A binder for this site on a DUF3806 domain-containing protein from Pseudoalteromonas had to cover exposed aromatic and aliphatic side chains while accommodating the carboxylates among them, which are costly to bury without a partner. The starting design was a 94-residue minibinder. All structures and binding effects described here were computed, not measured.

Target sequence: MTQIQQLNQLMSDSVQDAITYIENVSEQKVELNVEGLKQLDLTLDELAKEHQQSALDNKTLFTVSTMFGAFIGELFKGQRGGEWFLDDSDPAAPFIVLNYAGKSYPFASVCFEKIVNNADISVCKYFELALENKSK

Starting binder: MSSEEGRRFYSFMFVFSSKEKAERFVREVRERVGNVYIVVREFPLGMVRVTVYTPNLEELKRLAKEKGYVPLPGIVKPSITLSEVLRIVEAARQ

In silico complex, binder last:
Amino acid sequence: MTQIQQLNQLMSDSVQDAITYIENVSEQKVELNVEGLKQLDLTLDELAKEHQQSALDNKTLFTVSTMFGAFIGELFKGQRGGEWFLDDSDPAAPFIVLNYAGKSYPFASVCFEKIVNNADISVCKYFELALENKSK
Amino acid sequence: MSSEEGRRFYSFMFVFSSKEKAERFVREVRERVGNVYIVVREFPLGMVRVTVYTPNLEELKRLAKEKGYVPLPGIVKPSITLSEVLRIVEAARQ
């Protein structure tokens, strides 16, 4: 299995993890679609409230940010295309983005920022703007 | 050769939802943390990543705690060398 195939498999597995997490919290069925993305956004709202009350640990922040980022990115990829990219040019801080149309979308970082710094972020809105491929 | 050549640098990555917040962070780091190298990368729709390389871990942690900056969590590696930092900084200028 090539490195790109391994990365794609990791992202696919992470989407399933995200679905399972959201279904457990919401007690509703979740699919990889726009309605599922709305549920993901609501789950991030709750995680942001939790973090404000008692800071979430790094393992939780990493796990949630990466699996929700995978969900958003796979939904985007299904609608527009693009390629996952692991940037490991800094071996101390590797990170994953979705490359599409000359832009690198850091969906996991958007989830992280919503949880820890800016609960007003809507990942649904970020996704809609990303589909338009616009930069304000 | 610089006395810094064998020194170990820690890498910390921070994310911001606006350029203004990222620029403020960069200024604060340069004022408060010694021996820093900083890479700023802009992403679509106002997201900005700031990566800070410094051997002065405790100074950076203190600033971050005081101001409420939370670094992105990730796979922890012990550190990197100055030569690696300079390579990364030069590559970012491309």

The binder's strands lay across the target's F95, P106 and E113, with loops reaching its helices around F62 and Y126. Each trial replaced binder residues in the parent, the best design up to that point. Contact partners named below belong to the target.

## Trial 1

S17->L and G74->V changed two loop residues. S17 had hydrogen-bonded to E113 and N118, while G74 had no stable partner. Predicted affinity stood far below the parent's. Leucine rested against E113 and I121 without those bonds, and valine only grazed A92. Leaving a carboxylate beside a hydrocarbon was a plausible cost, though the valine may have contributed.

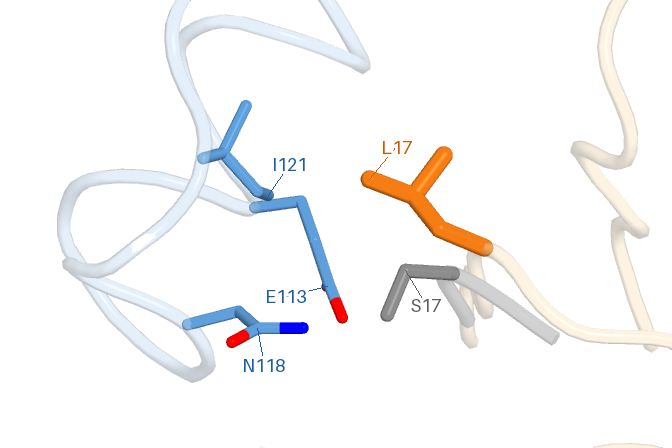
S17->L near the target's E113, N118 and I121, with the old side chain gray, the new one orange and target residues blue. In every panel, a dashed line is a polar contact in that particular model; the text counts only contacts that most of the models share.

## Trial 2

S11->K removed a strand hydroxyl bonded to D90, and L45->V shortened a loop residue lying on Y126, L129 and A130. The computed effect on binding was strongly unfavorable. Valine kept those partners, but lysine formed no salt bridge, and the binder shifted, drawing its Y53 and I88 away from D90. Lysine may have been too long for this spot.

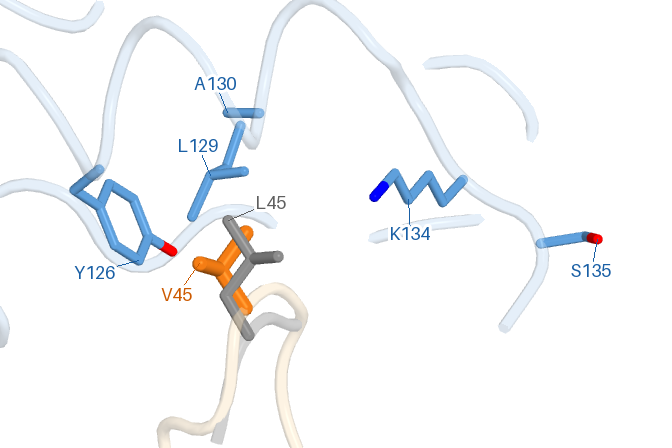
L45->V beside the target's Y126, L129 and A130.

## Trial 3

S11->T added a methyl to the residue bonded to D90, and P78->R replaced a loop proline with no lasting contact. Predicted affinity improved, and this became the parent. Both new side chains only brushed the target's D90–A93 loop, but the binder's V76 gained a backbone hydrogen bond with A92. The facing loops may have settled together better, through either replacement or both.

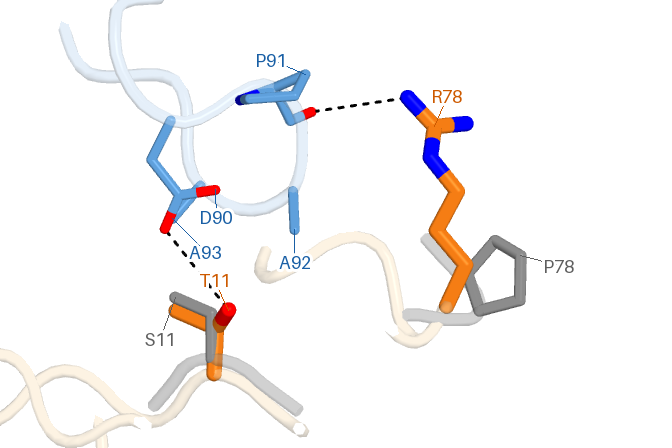
S11->T and P78->R along the target's D90, P91, A92 and A93.

## Trial 4

L45->Y enlarged the residue on Y126, L129 and A130, and L72->E put a charge where a loop leucine had touched F112. Affinity was estimated to be close to the parent's, so neither was kept. Tyrosine bonded to the backbone of L129 and K134, and glutamate to S109. These gains may have been offset by the cost of desolvation and the loss of the binder's V76 backbone bond.

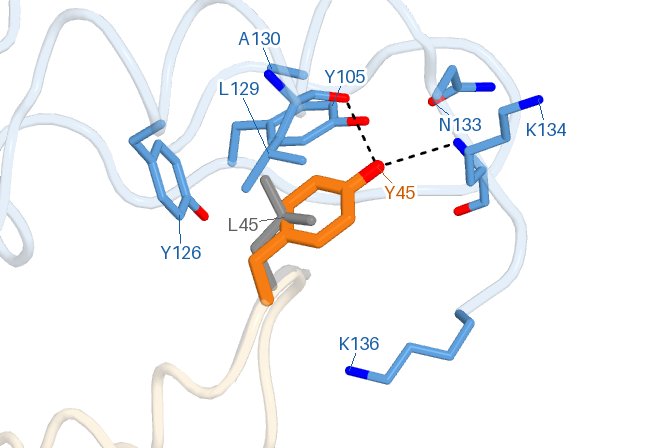
L45->Y among the target's Y126, L129, K134 and K136.

## Trial 5

F43->L removed a strand ring that spanned F95, S104 and P106, while I75->L altered a loop contact with A93. The binder was predicted to grip more loosely. L43 reached only P106, L75 turned to F62, and the binder's V76 bond disappeared. Leucine probably could not cover the surface that the flat ring had.

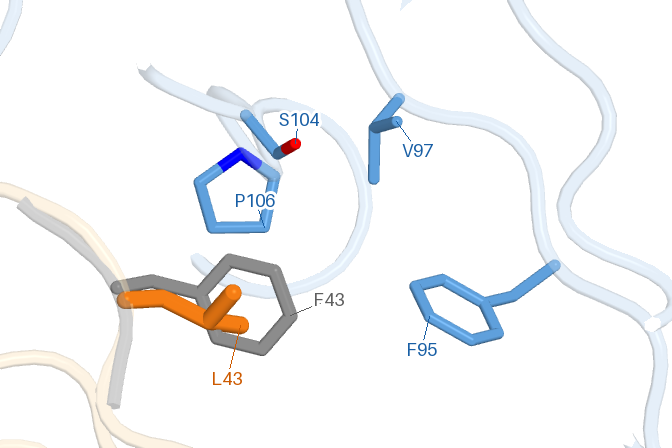
F43->L facing the target's F95, S104 and P106.

## Trial 6

F16->S replaced a strand residue that hardly met E113, and L45->Y returned to the Y126, L129 and A130 patch. Modelled affinity fell below the parent's. Tyrosine made the same backbone bonds as in trial 4, and serine remained peripheral. Suspicion therefore fell on position 16, whose ring may have supported the binder's own fold.

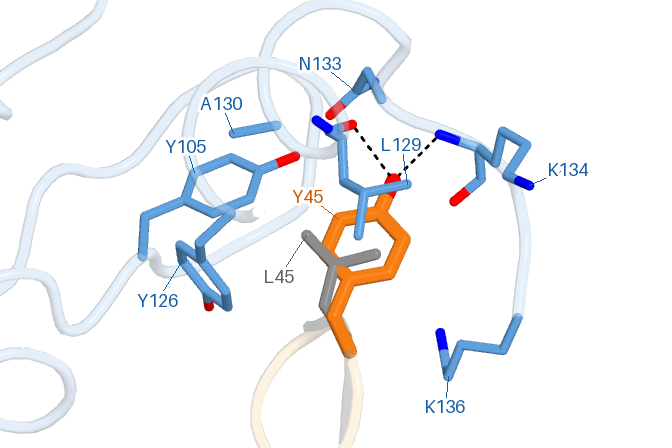
L45->Y near the target's Y126, L129 and K134.

## Trial 7

F43->V shrank the residue on F95, S104 and P106, and M47->F stiffened the strand residue on P106, V110, E113 and Y126. The prediction was strongly unfavorable. Valine retained only P106. F47 traded P106 for I121, and the binder's S17 lost its side-chain bond to E113. Thinner packing at one position and crowding at the other could both have mattered.

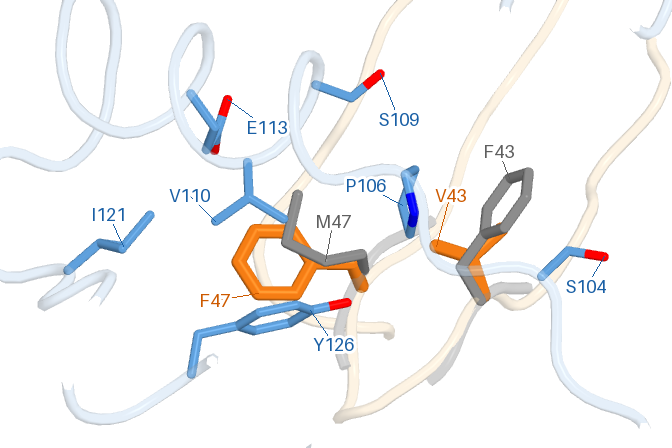
F43->V and M47->F around the target's P106, V110, E113, I121 and Y126.

## Trial 8

F16->Y added a hydroxyl at the fringe of E113, and I75->A trimmed the contact with A93. Predicted affinity was maintained, and the parent stayed. Tyrosine also skimmed N117, to which the binder's V15 gained a backbone bond, while alanine made no sustained contact. The isoleucine seemed dispensable, unless that new bond compensated.

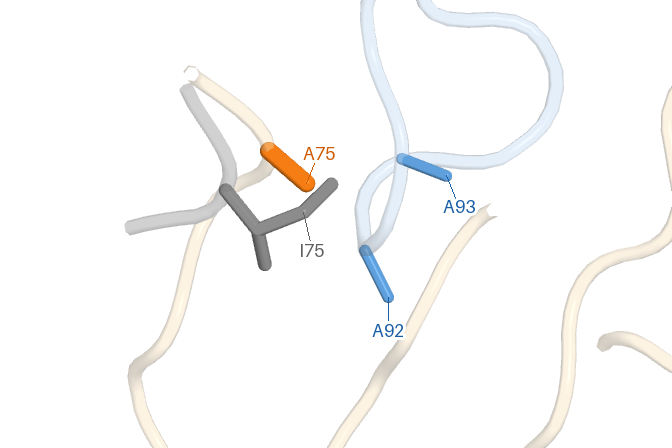
I75->A opposite the target's A92 and A93.

## Trial 9

V15->H changed a strand residue then resting on F112. V76->Y enlarged the loop residue that touched and hydrogen-bonded to A92. Estimated affinity was much lower than the parent's. Histidine left F112 to bond with S109, and tyrosine spread over P91, A92 and P94 without the backbone bond. Either larger ring might have disturbed a close fit.

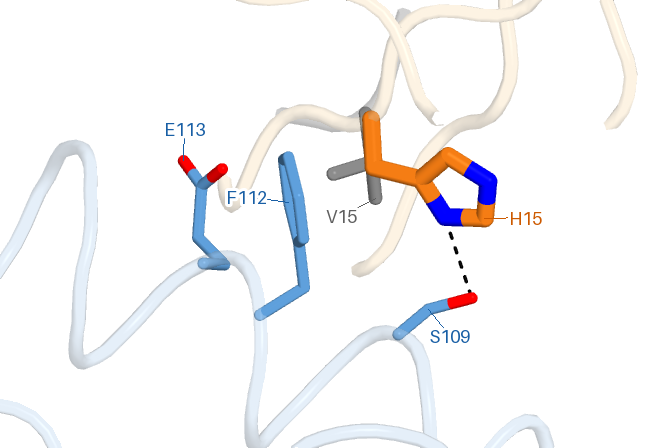
V15->H beside the target's S109, F112 and E113.

## Trial 10

F16->H altered the ring at the edge of E113, and I80->M a loop residue with no regular partner. A looser grip was expected. Methionine reached A92, but the binder's V15 left F112 and its S17 lost the side-chain bond to E113. Histidine itself stayed marginal, so it may have acted by unsettling those neighbors.

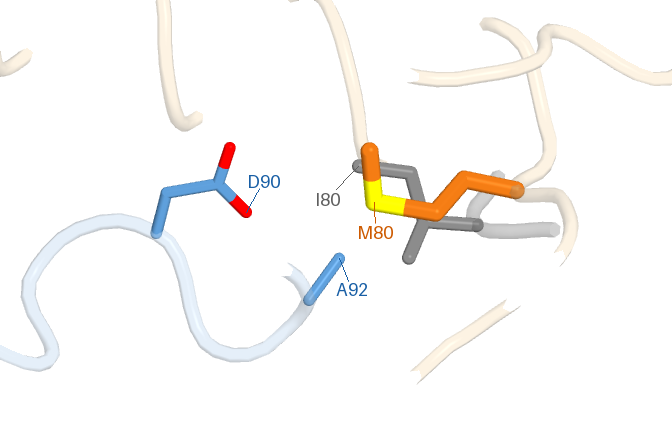
I80->M near the target's D90 and A92.

## Trial 11

L45->V again shortened the residue on Y126, L129 and A130, now with L72->F at the F112 contact. Computed affinity stood level with the parent's, and neither was retained. Valine held Y126 and L129, and phenylalanine stayed on F112. This tolerance pointed toward the lysine as the trouble in trial 2, although the parents differed.

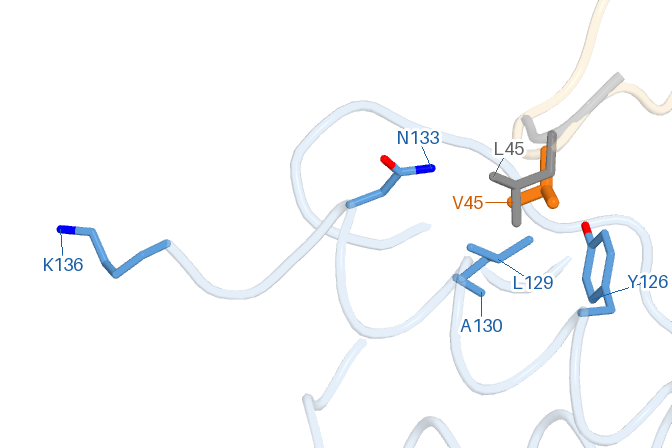
L45->V against the target's Y126, L129 and A130.

## Trial 12

A64->M changed a helix residue outside the interface, and I75->P replaced the loop contact with A93. The modelled effect was unfavorable. Methionine found no partner, proline moved onto P94, and the binder's V76 bond was lost. That bond had also gone in trial 4 with no net penalty, so the contacts left the cause open.

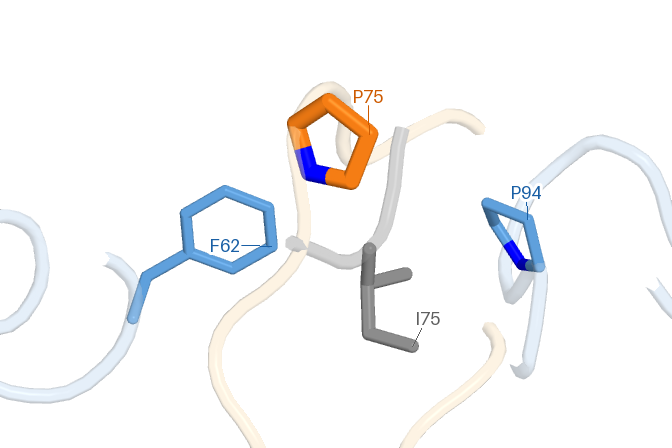
I75->P near the target's F62 and P94, with the old binder laid onto the new pose.

## Trial 13

V15->Y enlarged the residue on F112, and R41->M removed a strand's salt bridge with D87. Predicted affinity worsened sharply. Tyrosine, like histidine earlier, abandoned F112 for S109, and methionine made no persistent contact. Both the lost ion pair and excess bulk at position 15 were credible causes.

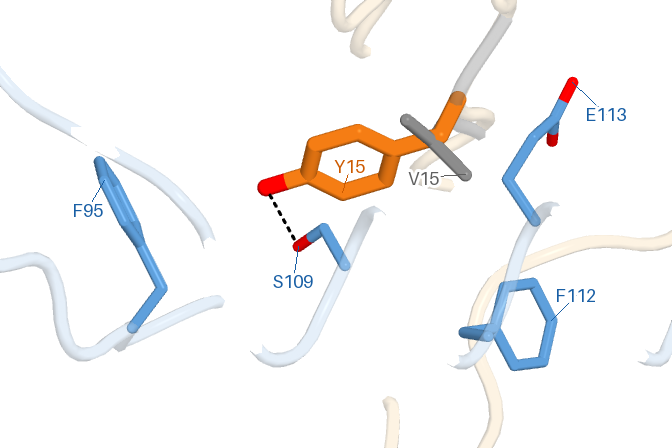
V15->Y among the target's F95, S109, F112 and E113.

## Trial 14

M13->W enlarged a strand residue on A93, and R41->K changed the cation paired with D87. Affinity was estimated to be far lower than the parent's. The salt bridge survived and tryptophan still touched A93, but the binder's I75 lost A93 and its V76 lost the bond to A92. The indole may have wedged the loops apart, although lysine could also have been a poor substitute for arginine.

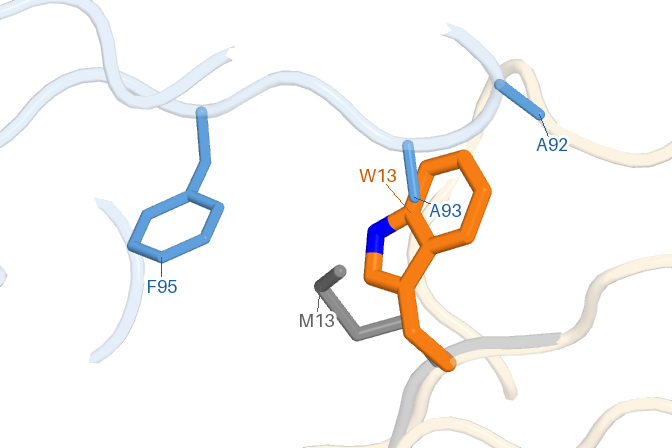
M13->W next to the target's A92, A93 and F95.

## Trial 15

M47->W replaced the methionine on P106, V110, E113 and Y126, and I75->W the isoleucine on A93. The binder was predicted to hold less tightly. W75 found no stable contact. W47 exchanged P106 for I121, as phenylalanine had, and the binder's S17 lost both bonds to E113. Rigid rings here apparently disrupted the adjacent polar network.

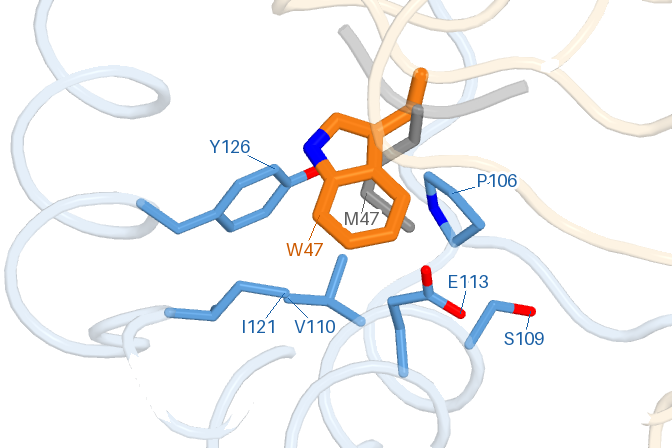
M47->W amid the target's P106, V110, E113, I121 and Y126.

## Trial 16

P44->S changed a strand proline that lay along K103, S104 and Y105, with its backbone bonded to Y126. I75->L again altered the A93 contact. Predicted affinity stood below the parent's. Serine gained bonds to the S104 backbone but packed only on Y105, and leucine stayed on A93. The binder's S17 side-chain bond and V76 backbone bond both vanished, perhaps outweighing the gains.

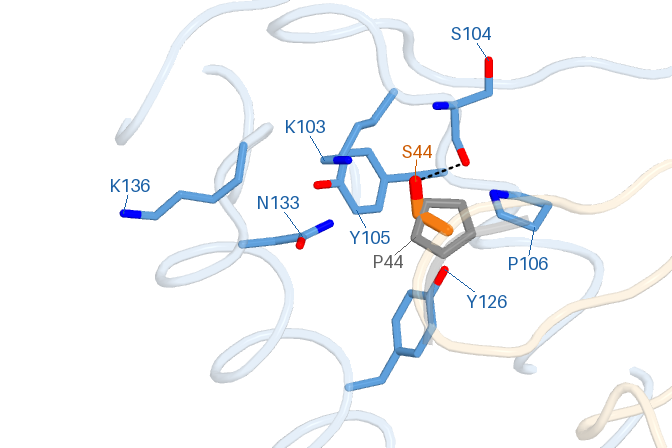
P44->S along the target's K103, S104, Y105 and Y126.

## Trial 17

R49->K changed a strand residue on F95, and G74->N added a side chain where glycine had just grazed F62. The computed effect was favorable, and this became the parent. Lysine stayed on F95, and asparagine bonded to the A92 backbone, while the binder's V76 gave up its own bond there. The binder's R41 also bonded to S104, and its L72 reached F95. An amide can anchor a loop in a way the valine of trial 1 could not, but its share of the gain was not isolated.

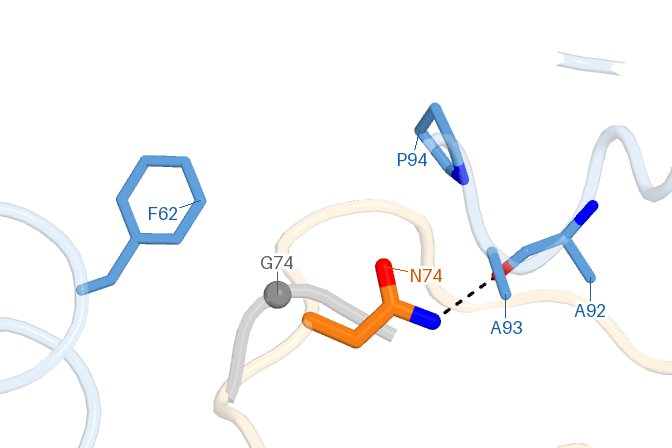
G74->N near the target's F62, A92, A93 and P94.

## Trial 18

Y10->V changed a strand residue with no lasting target contact, and S17->D replaced the hydroxyl bonded to E113 and N118. Predicted affinity worsened. Valine remained uninvolved. Aspartate kept the N118 bond and the backbone bond to E113, but brought its charge close to that glutamate, making repulsion the likely explanation.

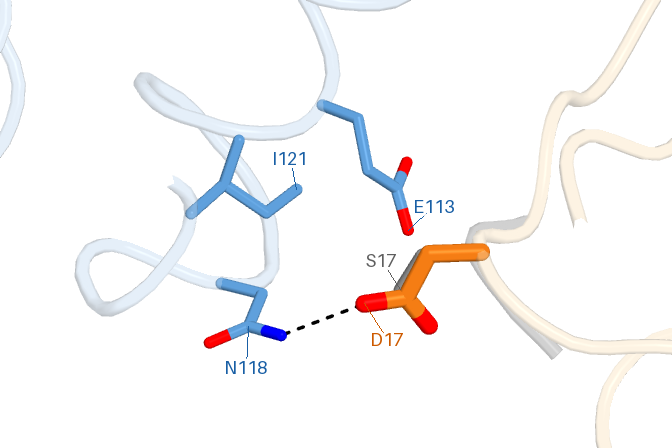
S17->D beside the target's E113, N118 and I121.

## Trial 19

M13->Q made the residue on A93 polar, and I75->P replaced an isoleucine that had come to rest on F62. Estimated affinity was close to the parent's, and neither was adopted. Both kept their partners. Glutamine, roughly methionine's size, may have fitted where tryptophan seemed too bulky.

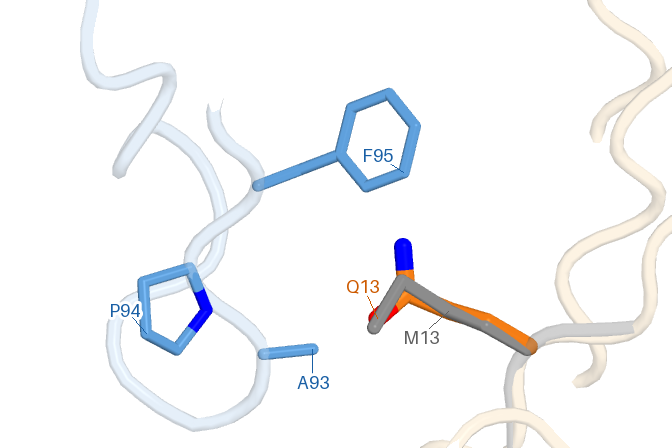
M13->Q near the target's A93, P94 and F95.

## What the predictions favored

The best design came from trial 17, carrying S11->T, P78->R, R49->K and G74->N. It had a confidently modelled interface and higher predicted affinity than the start.

Final binder: MSSEEGRRFYTFMFVFSSKEKAERFVREVRERVGNVYIVVREFPLGMVKVTVYTPNLEELKRLAKEKGYVPLPNIVKRSITLSEVLRIVEAARQ

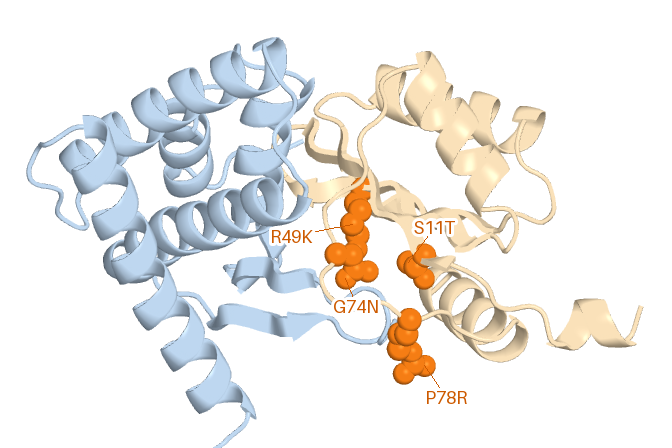
The final complex, with the target pale blue, the binder pale orange and side chains differing from the start as orange spheres.

Because replacements came in pairs, preferences at single positions remained inferences. The predictions favored a nonpolar center on the binder: aromatic F43 across F95 and P106, P44 along K103–Y105, flexible M47 on V110 and compact V15 by F112. The binder's P73, never varied, covered L61 and F62. Its positions 45, 72 and 75 appeared more forgiving.

The target's acids were best met by a small neutral donor at binder position 17 for E113, threonine at 11 for D90 and arginine at 41 for D87. Every variant that lost the S17 side-chain bond to E113 was predicted to bind more weakly. Along the target's P91–A93 loop, the favored design placed N74 and R78, with K49 nearby on F95.

The changes to avoid, by these predictions, were rings at binder positions 13, 15 and 47, aliphatic residues at 43, lysine at 11, leucine or aspartate at 17, and serine or histidine in place of the large ring at 16.